# A nanobody against a helical surface of katanin p60 subunit A1-like

The surface covered by this nanobody was a helical patch of the eumetazoan katanin p60 ATPase-containing subunit A1-like. There, leucine, valine and tyrosine side chains lay beside a glycine and several glutamines. All structures and binding outcomes described here were computed, not measured.

Target sequence: MSANVAEICENTKMGREYALLGNYDTSLVYYQGVIQQIQKLLTSIKDPTRKQKWQQVRQEIATEYEHVKDISSTLASFKADNARSEYRSPLGGFHENEEPTRDPDVWPPPTPVEHR

Starting nanobody: QVQLVESGGGSVQAGGSLRLSCAASGQTSSIQAFGWFRQAPGKEREGVAALNVPIGTTYYADSVKGRFTVSLDNAKNTVYLQMNSLKPEDTALYYCAAGRRLSTKALDPGVYDYWGQGTQVTVSA

Co-folded model of the target and the binder:
């Protein structure tokens, strides 16, 4: 058959190990591959009981995949929020020249640390 | 550094088949993924099919599922795109791409590091 049960088991192990190491992108690729391998295996199974068991395994793997995907998305969202905080430091709409020539035509920037 | 050379393009009537090849050379042990992309005039480059190297996971655009097959000959460092039941809307310049990392977004051109020059596929009605 085109899909091998031993390969499915080994690739599932790899997917889990990469997730434990925090390499979620690689883990997710392995899980998608396992799901594809199980789908191929299912097309070759004729025994209804064995087919149902493998459908249950596929669902369990899909659930693990979604859990890892949720972790990865949550961490990516947290990192993006931190980056946006840094980039969203107030743009100084201030003019530096004190008083004389920059005055009323420019709304003053928020005064940063003006005096140390 | 990795070089990619596509071949196998040409003209064919609708319903026909073509097989594209992409030979990789250079630091090929660093390649973790291959992708096939296409660009028709006036359109953005779109992902067609992709394959990761370690496990053989495949990805296909909905428009080509069931008609196109991506495969890899590891011994020759050559990735193939078998295109069956071709339609005029498959007409495009087809590119091979290779990436150094795995991604579930395998049809996104932004995840690839190396690109071929492209081979033209023309499907006449």

Residues are numbered sequentially along each chain, not by an antibody scheme. At the start, the binder's CDR2 loop lay across target V29, Y30 and G33 and hydrogen-bonded to Q32 and Q36, while CDR3 rested against target T26, L28, V29 and Q32. Each round altered the running best, initially this design.

## Round 1: P54R, S103G and T104I

Binder P54 grazed target Y30, S103 grazed target V29, and T104 packed against target L28, V29 and Q32. The variant ranked far lower and was dropped. It could not be placed reliably on the target. Losing proline and gaining glycine may have loosened both loops, but no single substitution could be blamed.

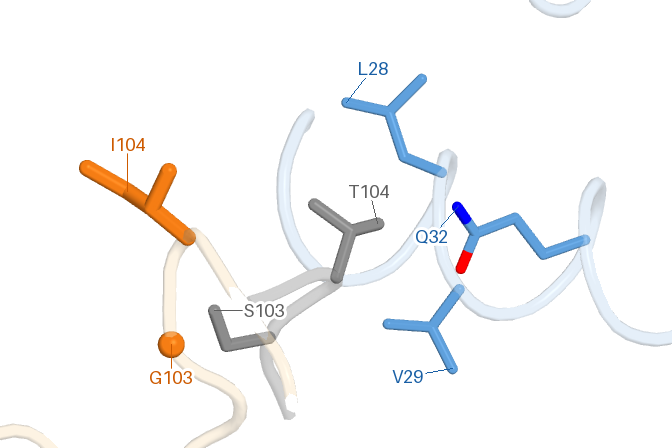
T104I and S103G laid onto the earlier pose, with old side chains gray, new ones orange, and target L28, V29 and Q32 blue. These views use one predicted model apiece and draw its polar contacts as dashes; only those that persist from model to model count as bonds in the text.

## Round 2: I55T and T104L

Binder I55 lay against target N11, V29 and Y30, and T104 against target L28, V29 and Q32. Predicted affinity decreased, so the starting design stayed. The new contacts were uncertain, though threonine's hydroxyl may have been a poor match for the target's valine and aromatic ring.

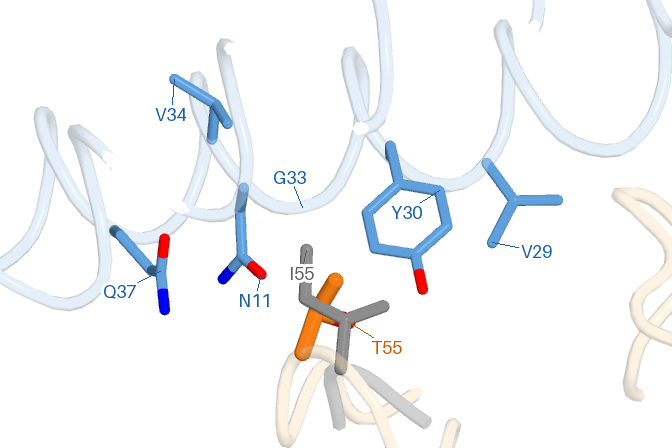
I55T beside target N11, V29, Y30 and G33.

## Round 3: I55T, T58S and S103V

Binder I55 was again replaced, along with T58, which hydrogen-bonded to target Q36 through backbone and side chain, and S103, at the edge of target V29. The combination underperformed in silico and was set aside. No dependable pose emerged. Serine kept a hydroxyl, and the recurrence of I55T suggested, without isolating it, a cost in nonpolar packing.

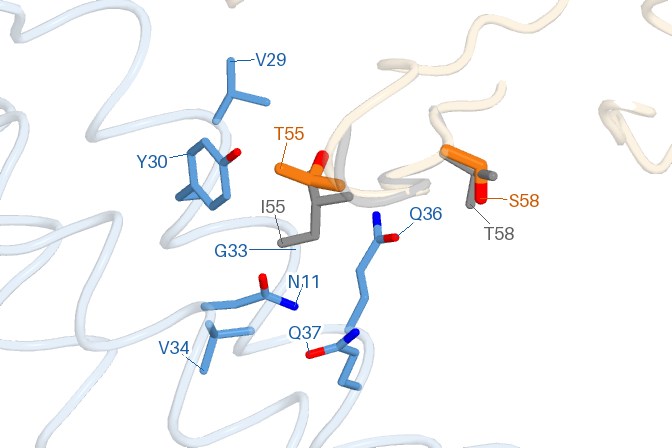
I55T and T58S overlaid on the earlier pose, near target V29, Y30 and Q36.

## Round 4: Y59E

Binder Y59 both leaned on target Q32 and hydrogen-bonded to it. Its replacement was computed to be unfavorable, and tyrosine was retained. Glutamate's placement was unresolved. It can accept a hydrogen bond from glutamine, but probably could not replace the ring's broad packing surface.

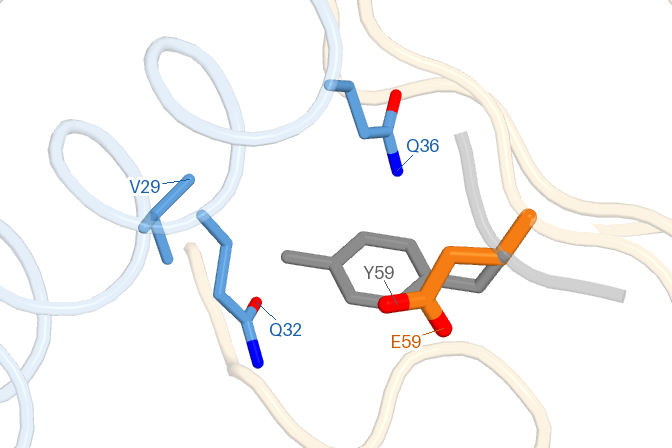
Y59E with target V29, Q32 and Q36.

## Round 5: L102F and S103H

In the binder's CDR3, L102 rested on target T26 and V29, and S103 brushed that same valine. The pair ranked lower and was not kept. The binding geometry was unclear, but two adjacent rings may have been too bulky for this part of the helix.

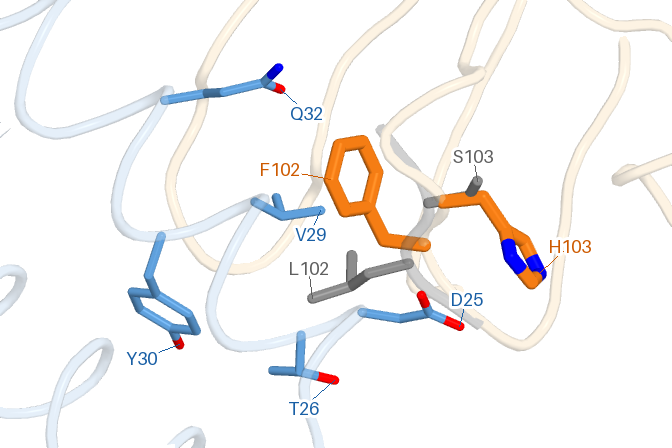
L102F and S103H superimposed on the earlier pose, by target T26, V29 and Y30.

## Round 6: I55V and V111L

Binder I55 contacted target N11, V29 and Y30, whereas V111 had no persistent partner on the target. This variant outperformed the start in silico and became the running best.

Binder V55 packed against target Y30 and G33, and its backbone hydrogen-bonded to target Q37. Binder L111 made no steady contact, and L102 lost its packing on target V29. Valine, one carbon smaller than isoleucine yet still nonpolar and branched, may have let CDR2 settle closer to the helix. An indirect contribution from L111 could not be excluded.

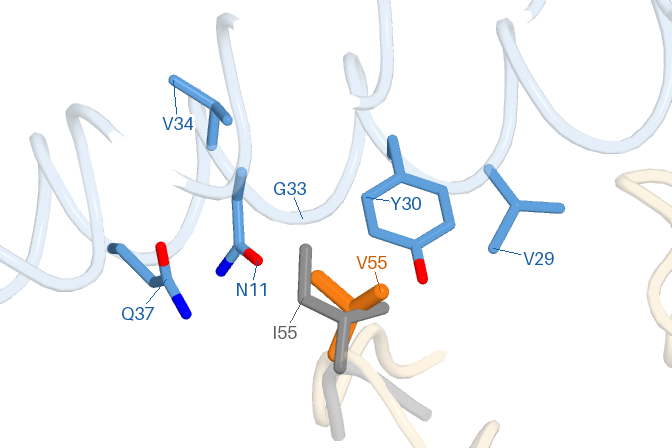
I55V among target N11, Y30, G33 and Q37.

## Round 7: N52K and Y59P

Binder N52 sat against target V29, while Y59 supplied packing and a hydrogen bond to target Q32. Predicted affinity decreased sharply, and both substitutions were discarded. The model gave no trustworthy arrangement. Lysine would have brought charge to a nonpolar contact, and proline, besides removing the ring, may have distorted the backbone.

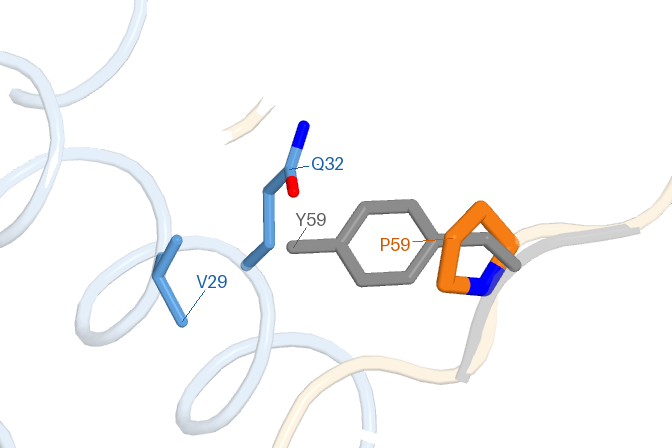
Y59P laid onto the earlier pose, next to target V29 and Q32.

## Round 8: T57R

Binder T57 hydrogen-bonded to the backbone of target V29 and G33 and packed against target Q32 and G33. Arginine was computed to be strongly unfavorable, so threonine stayed. Although the variant had no reliable pose, the old contacts suggested a reason. Glycine leaves a helix backbone accessible to a short hydroxyl-bearing side chain, a close fit that long, charged arginine could hardly reproduce.

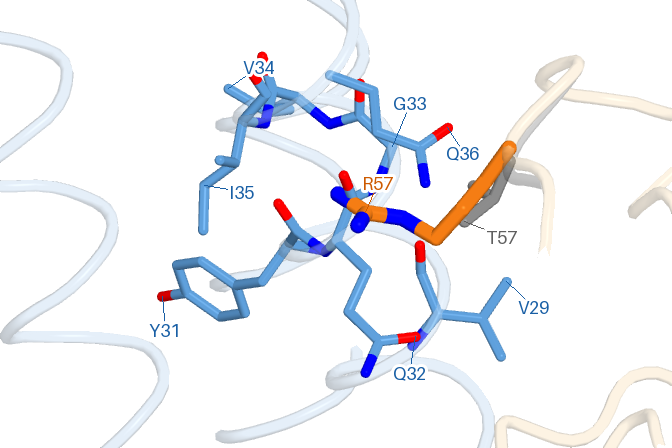
T57R overlaid on the earlier pose, with target V29, Q32, G33 and Q36.

## Round 9: Y59N, L102D and S103L

Binder Y59 engaged target Q32, L102 now only skimmed target D25, T26, V29 and Y30, and S103 skimmed target V29. The variant ranked far below the running best and was dropped. Its contacts could not be assigned. Loss of the tyrosine ring and repulsion between the new aspartate and target D25 were both plausible costs.

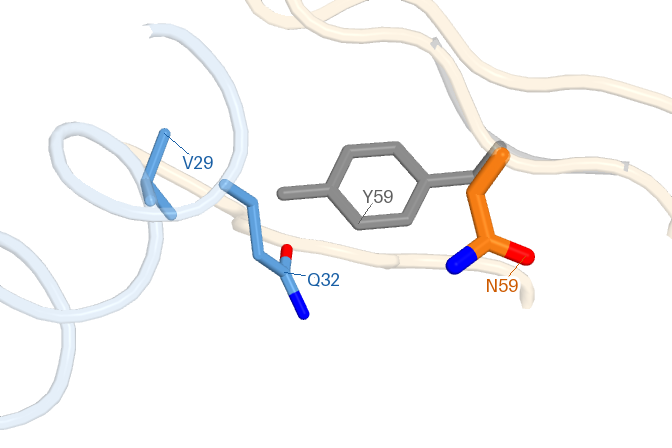
Y59N placed on the earlier pose, beside target V29 and Q32.

## Round 10: N52R and P54T

Binder N52 packed against target V29, and P54 lightly touched target Y30. Together the substitutions underperformed badly in silico, leaving the running best unchanged. No clear binding mode was found. Charge beside the valine, or a loop no longer stiffened by proline, might have been responsible.

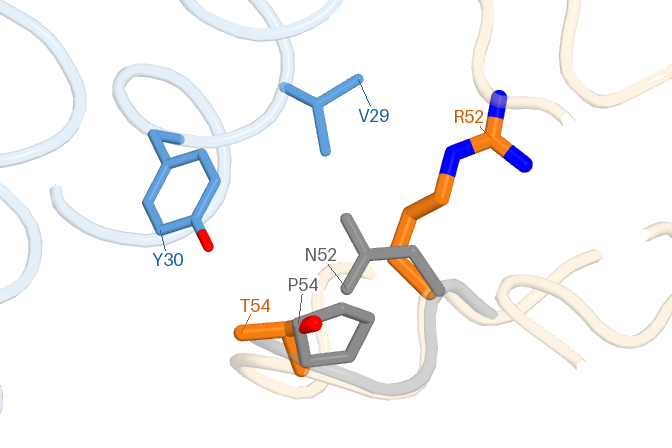
P54T and N52R superimposed on the earlier pose, near target V29 and Y30.

## Round 11: V55H and T57L

Binder V55 met target Y30, G33 and Q37, while T57 hydrogen-bonded to the target backbone at V29 and G33. Predicted affinity decreased, and neither substitution was kept. The pose was uncertain, but leucine had no hydroxyl for those bonds, and histidine may have been too large or polar for valine's place.

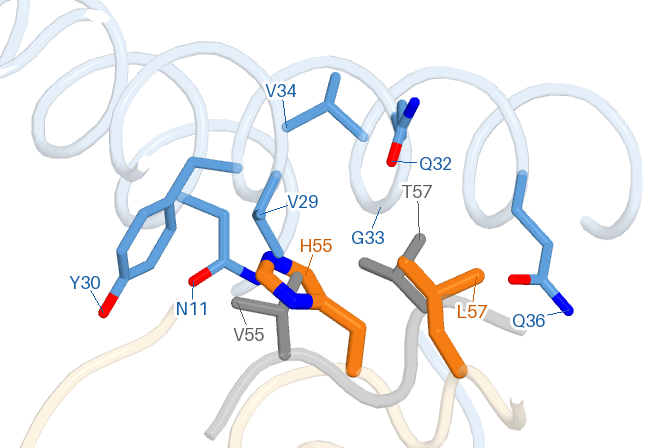
V55H and T57L with target N11, V29, Y30 and G33.

## Round 12: L102F

Binder L102 made only glancing contact with target D25, T26, V29 and Y30. Phenylalanine ranked far lower, so leucine remained. The variant could not be positioned with confidence, and such light contacts did not explain so large a loss. Perhaps the rigid ring lacked room between loop and helix.

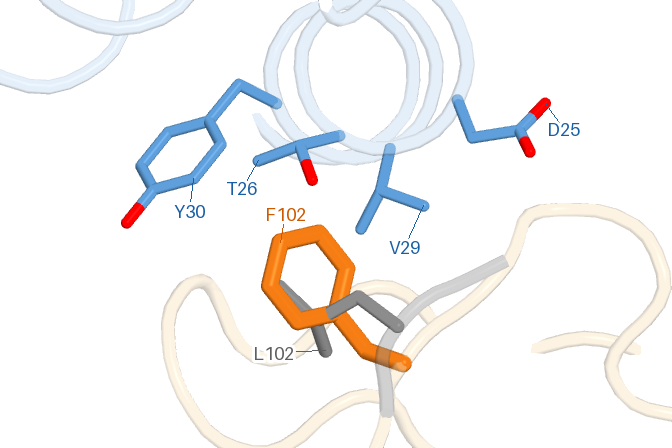
L102F laid onto the earlier pose, by target D25, T26, V29 and Y30.

## Round 13: N52E and G56Y

Binder N52 rested on target V29, and G56 just reached target Q36. The pair was computed to be highly unfavorable and was abandoned. No settled pose was obtained. Glutamate may have put a charge against the valine, while tyrosine may have strained a turn suited to glycine.

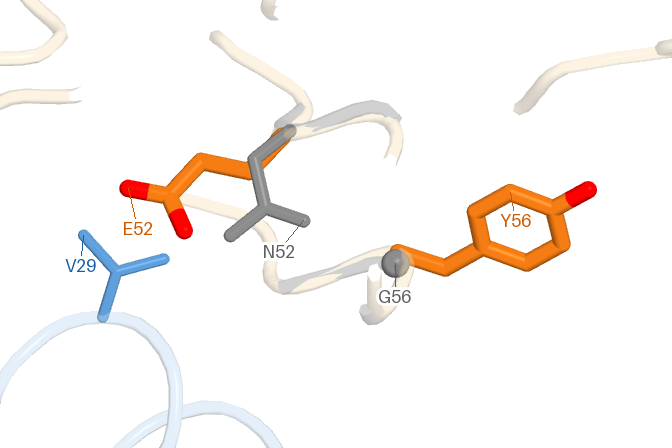
N52E and G56Y overlaid on the earlier pose, with target V29.

## Round 14: P54G, T57V and S103P

Binder P54 and S103 brushed target Y30 and V29, respectively, and T57 bonded to the target's helix backbone. Predicted affinity decreased steeply, and the running best stood. The new geometry was unresolved. Valine resembles threonine in shape but lacks its hydroxyl, so lost hydrogen bonds were a likely cost, although the proline changes could also have reshaped both loops.

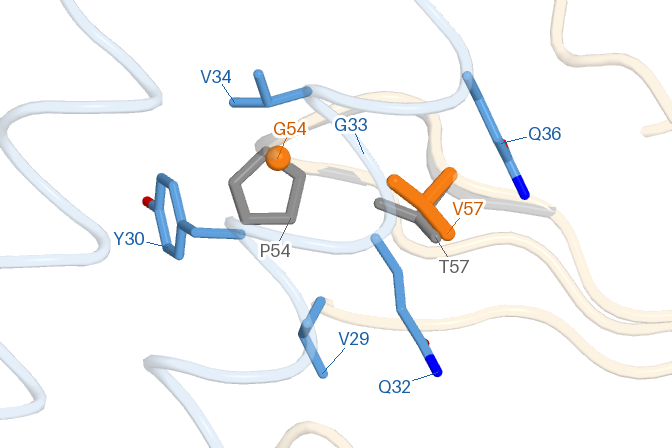
T57V and P54G placed on the earlier pose, near target V29, Y30, Q32 and G33.

## Round 15: N52M

Binder N52 held a polar amide side chain against nonpolar target V29. With methionine, the design ranked far higher and became the running best.

M52 still packed against target V29. In addition, binder V55 gained packing on target N11, and L102 recovered it on target V29. This single substitution accounted for the gain, probably because a flexible, uncharged, nonpolar chain fitted the valine better and helped both loops to seat.

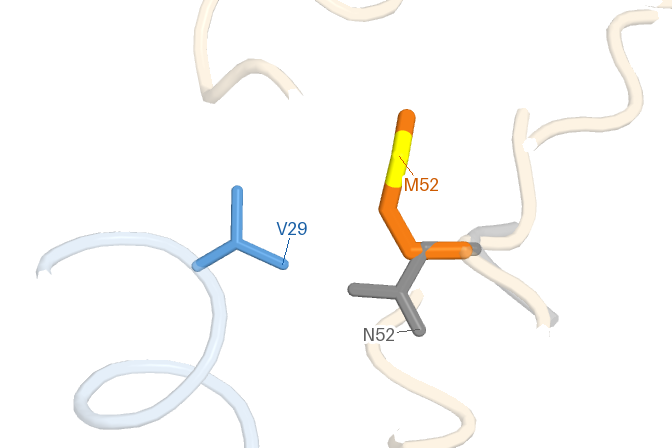
N52M beside target V29.

## Round 16: M52W and T57F

Binder M52 covered target V29, while T57 packed against target Q32 and G33 and bonded to the helix backbone. The variant underperformed by a wide margin in silico and was not carried forward.

Binder W52 still touched target V29, and F57 touched target G33, but threonine's hydrogen bonds were gone. Binder T58 also lost its hydrogen bonds to target Q36. The large rings probably pushed this stretch of CDR2 away from the helix.

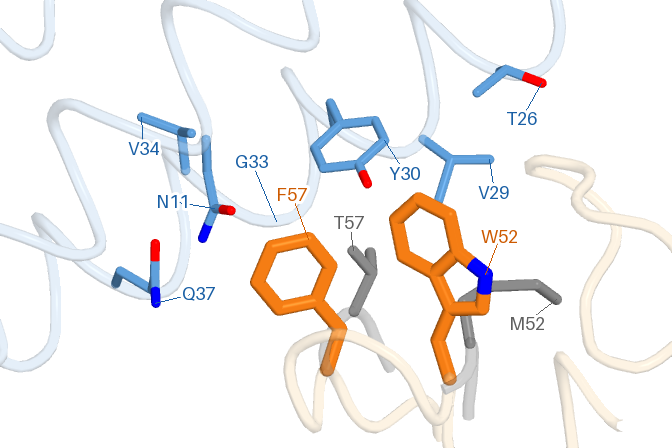
T57F and M52W among target T26, V29, Y30 and G33.

## Round 17: Q32K, T58M and T104P

The binder's own Q32, in CDR1, had no steady target contact. Binder T58 hydrogen-bonded to target Q36, and T104 lay against target L28, V29 and Q32. Predicted affinity increased, and all three substitutions were kept.

Binder K32 likewise made no lasting contact, M58 kept only the backbone bond to target Q36, and P104 packed against target D25 and L28. Proline may have steadied CDR3 in this shifted position, but the contributions could not be separated.

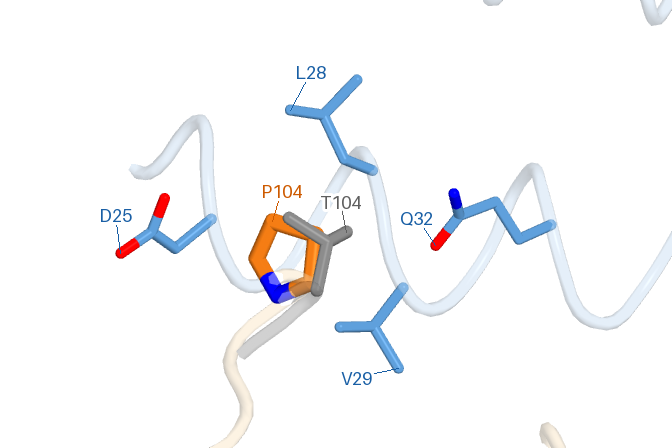
T104P with target D25, L28, V29 and Q32.

## The final design: Q32K, N52M, I55V, T58M, T104P and V111L

The design from round 17 was the best overall. It ranked far higher than the start, and its interface was predicted with confidence.

Final nanobody: QVQLVESGGGSVQAGGSLRLSCAASGQTSSIKAFGWFRQAPGKEREGVAALMVPVGTMYYADSVKGRFTVSLDNAKNTVYLQMNSLKPEDTALYYCAAGRRLSPKALDPGLYDYWGQGTQVTVSA

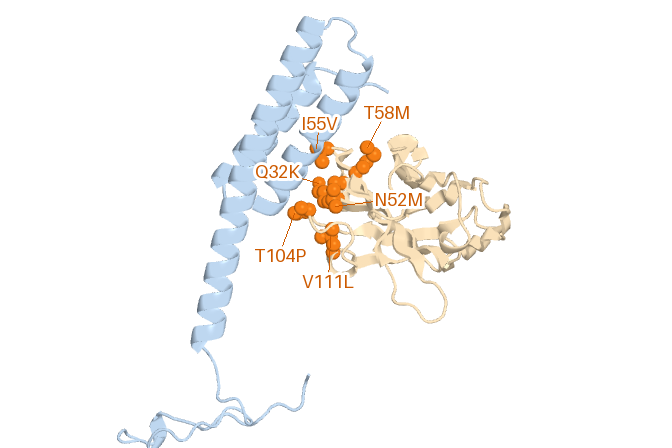
The final complex, with the target pale blue, the binder pale orange and side chains that differ from the start as orange spheres.

## What this target wanted from a binder

The predictions favored nonpolar packing around target V29 and Y30, supplied by flexible methionine at binder position 52, compact valine at 55 and leucine at 102. Alongside it they favored precise hydrogen bonds: binder T57 to the helix backbone at target V29 and G33, Y59 to target Q32, and the backbone of binder position 58 to target Q36. The hydroxyl at 58 was dispensable in the final combination, where binder P104 covered target D25 and L28.

Single substitutions argued against arginine at binder position 57, glutamate at 59 and phenylalanine at 102. Less directly, the combined substitutions disfavored charge at 52, polar residues at 55, replacement of P54 or S103, and loss of the small hydroxyl-bearing side chain at 57.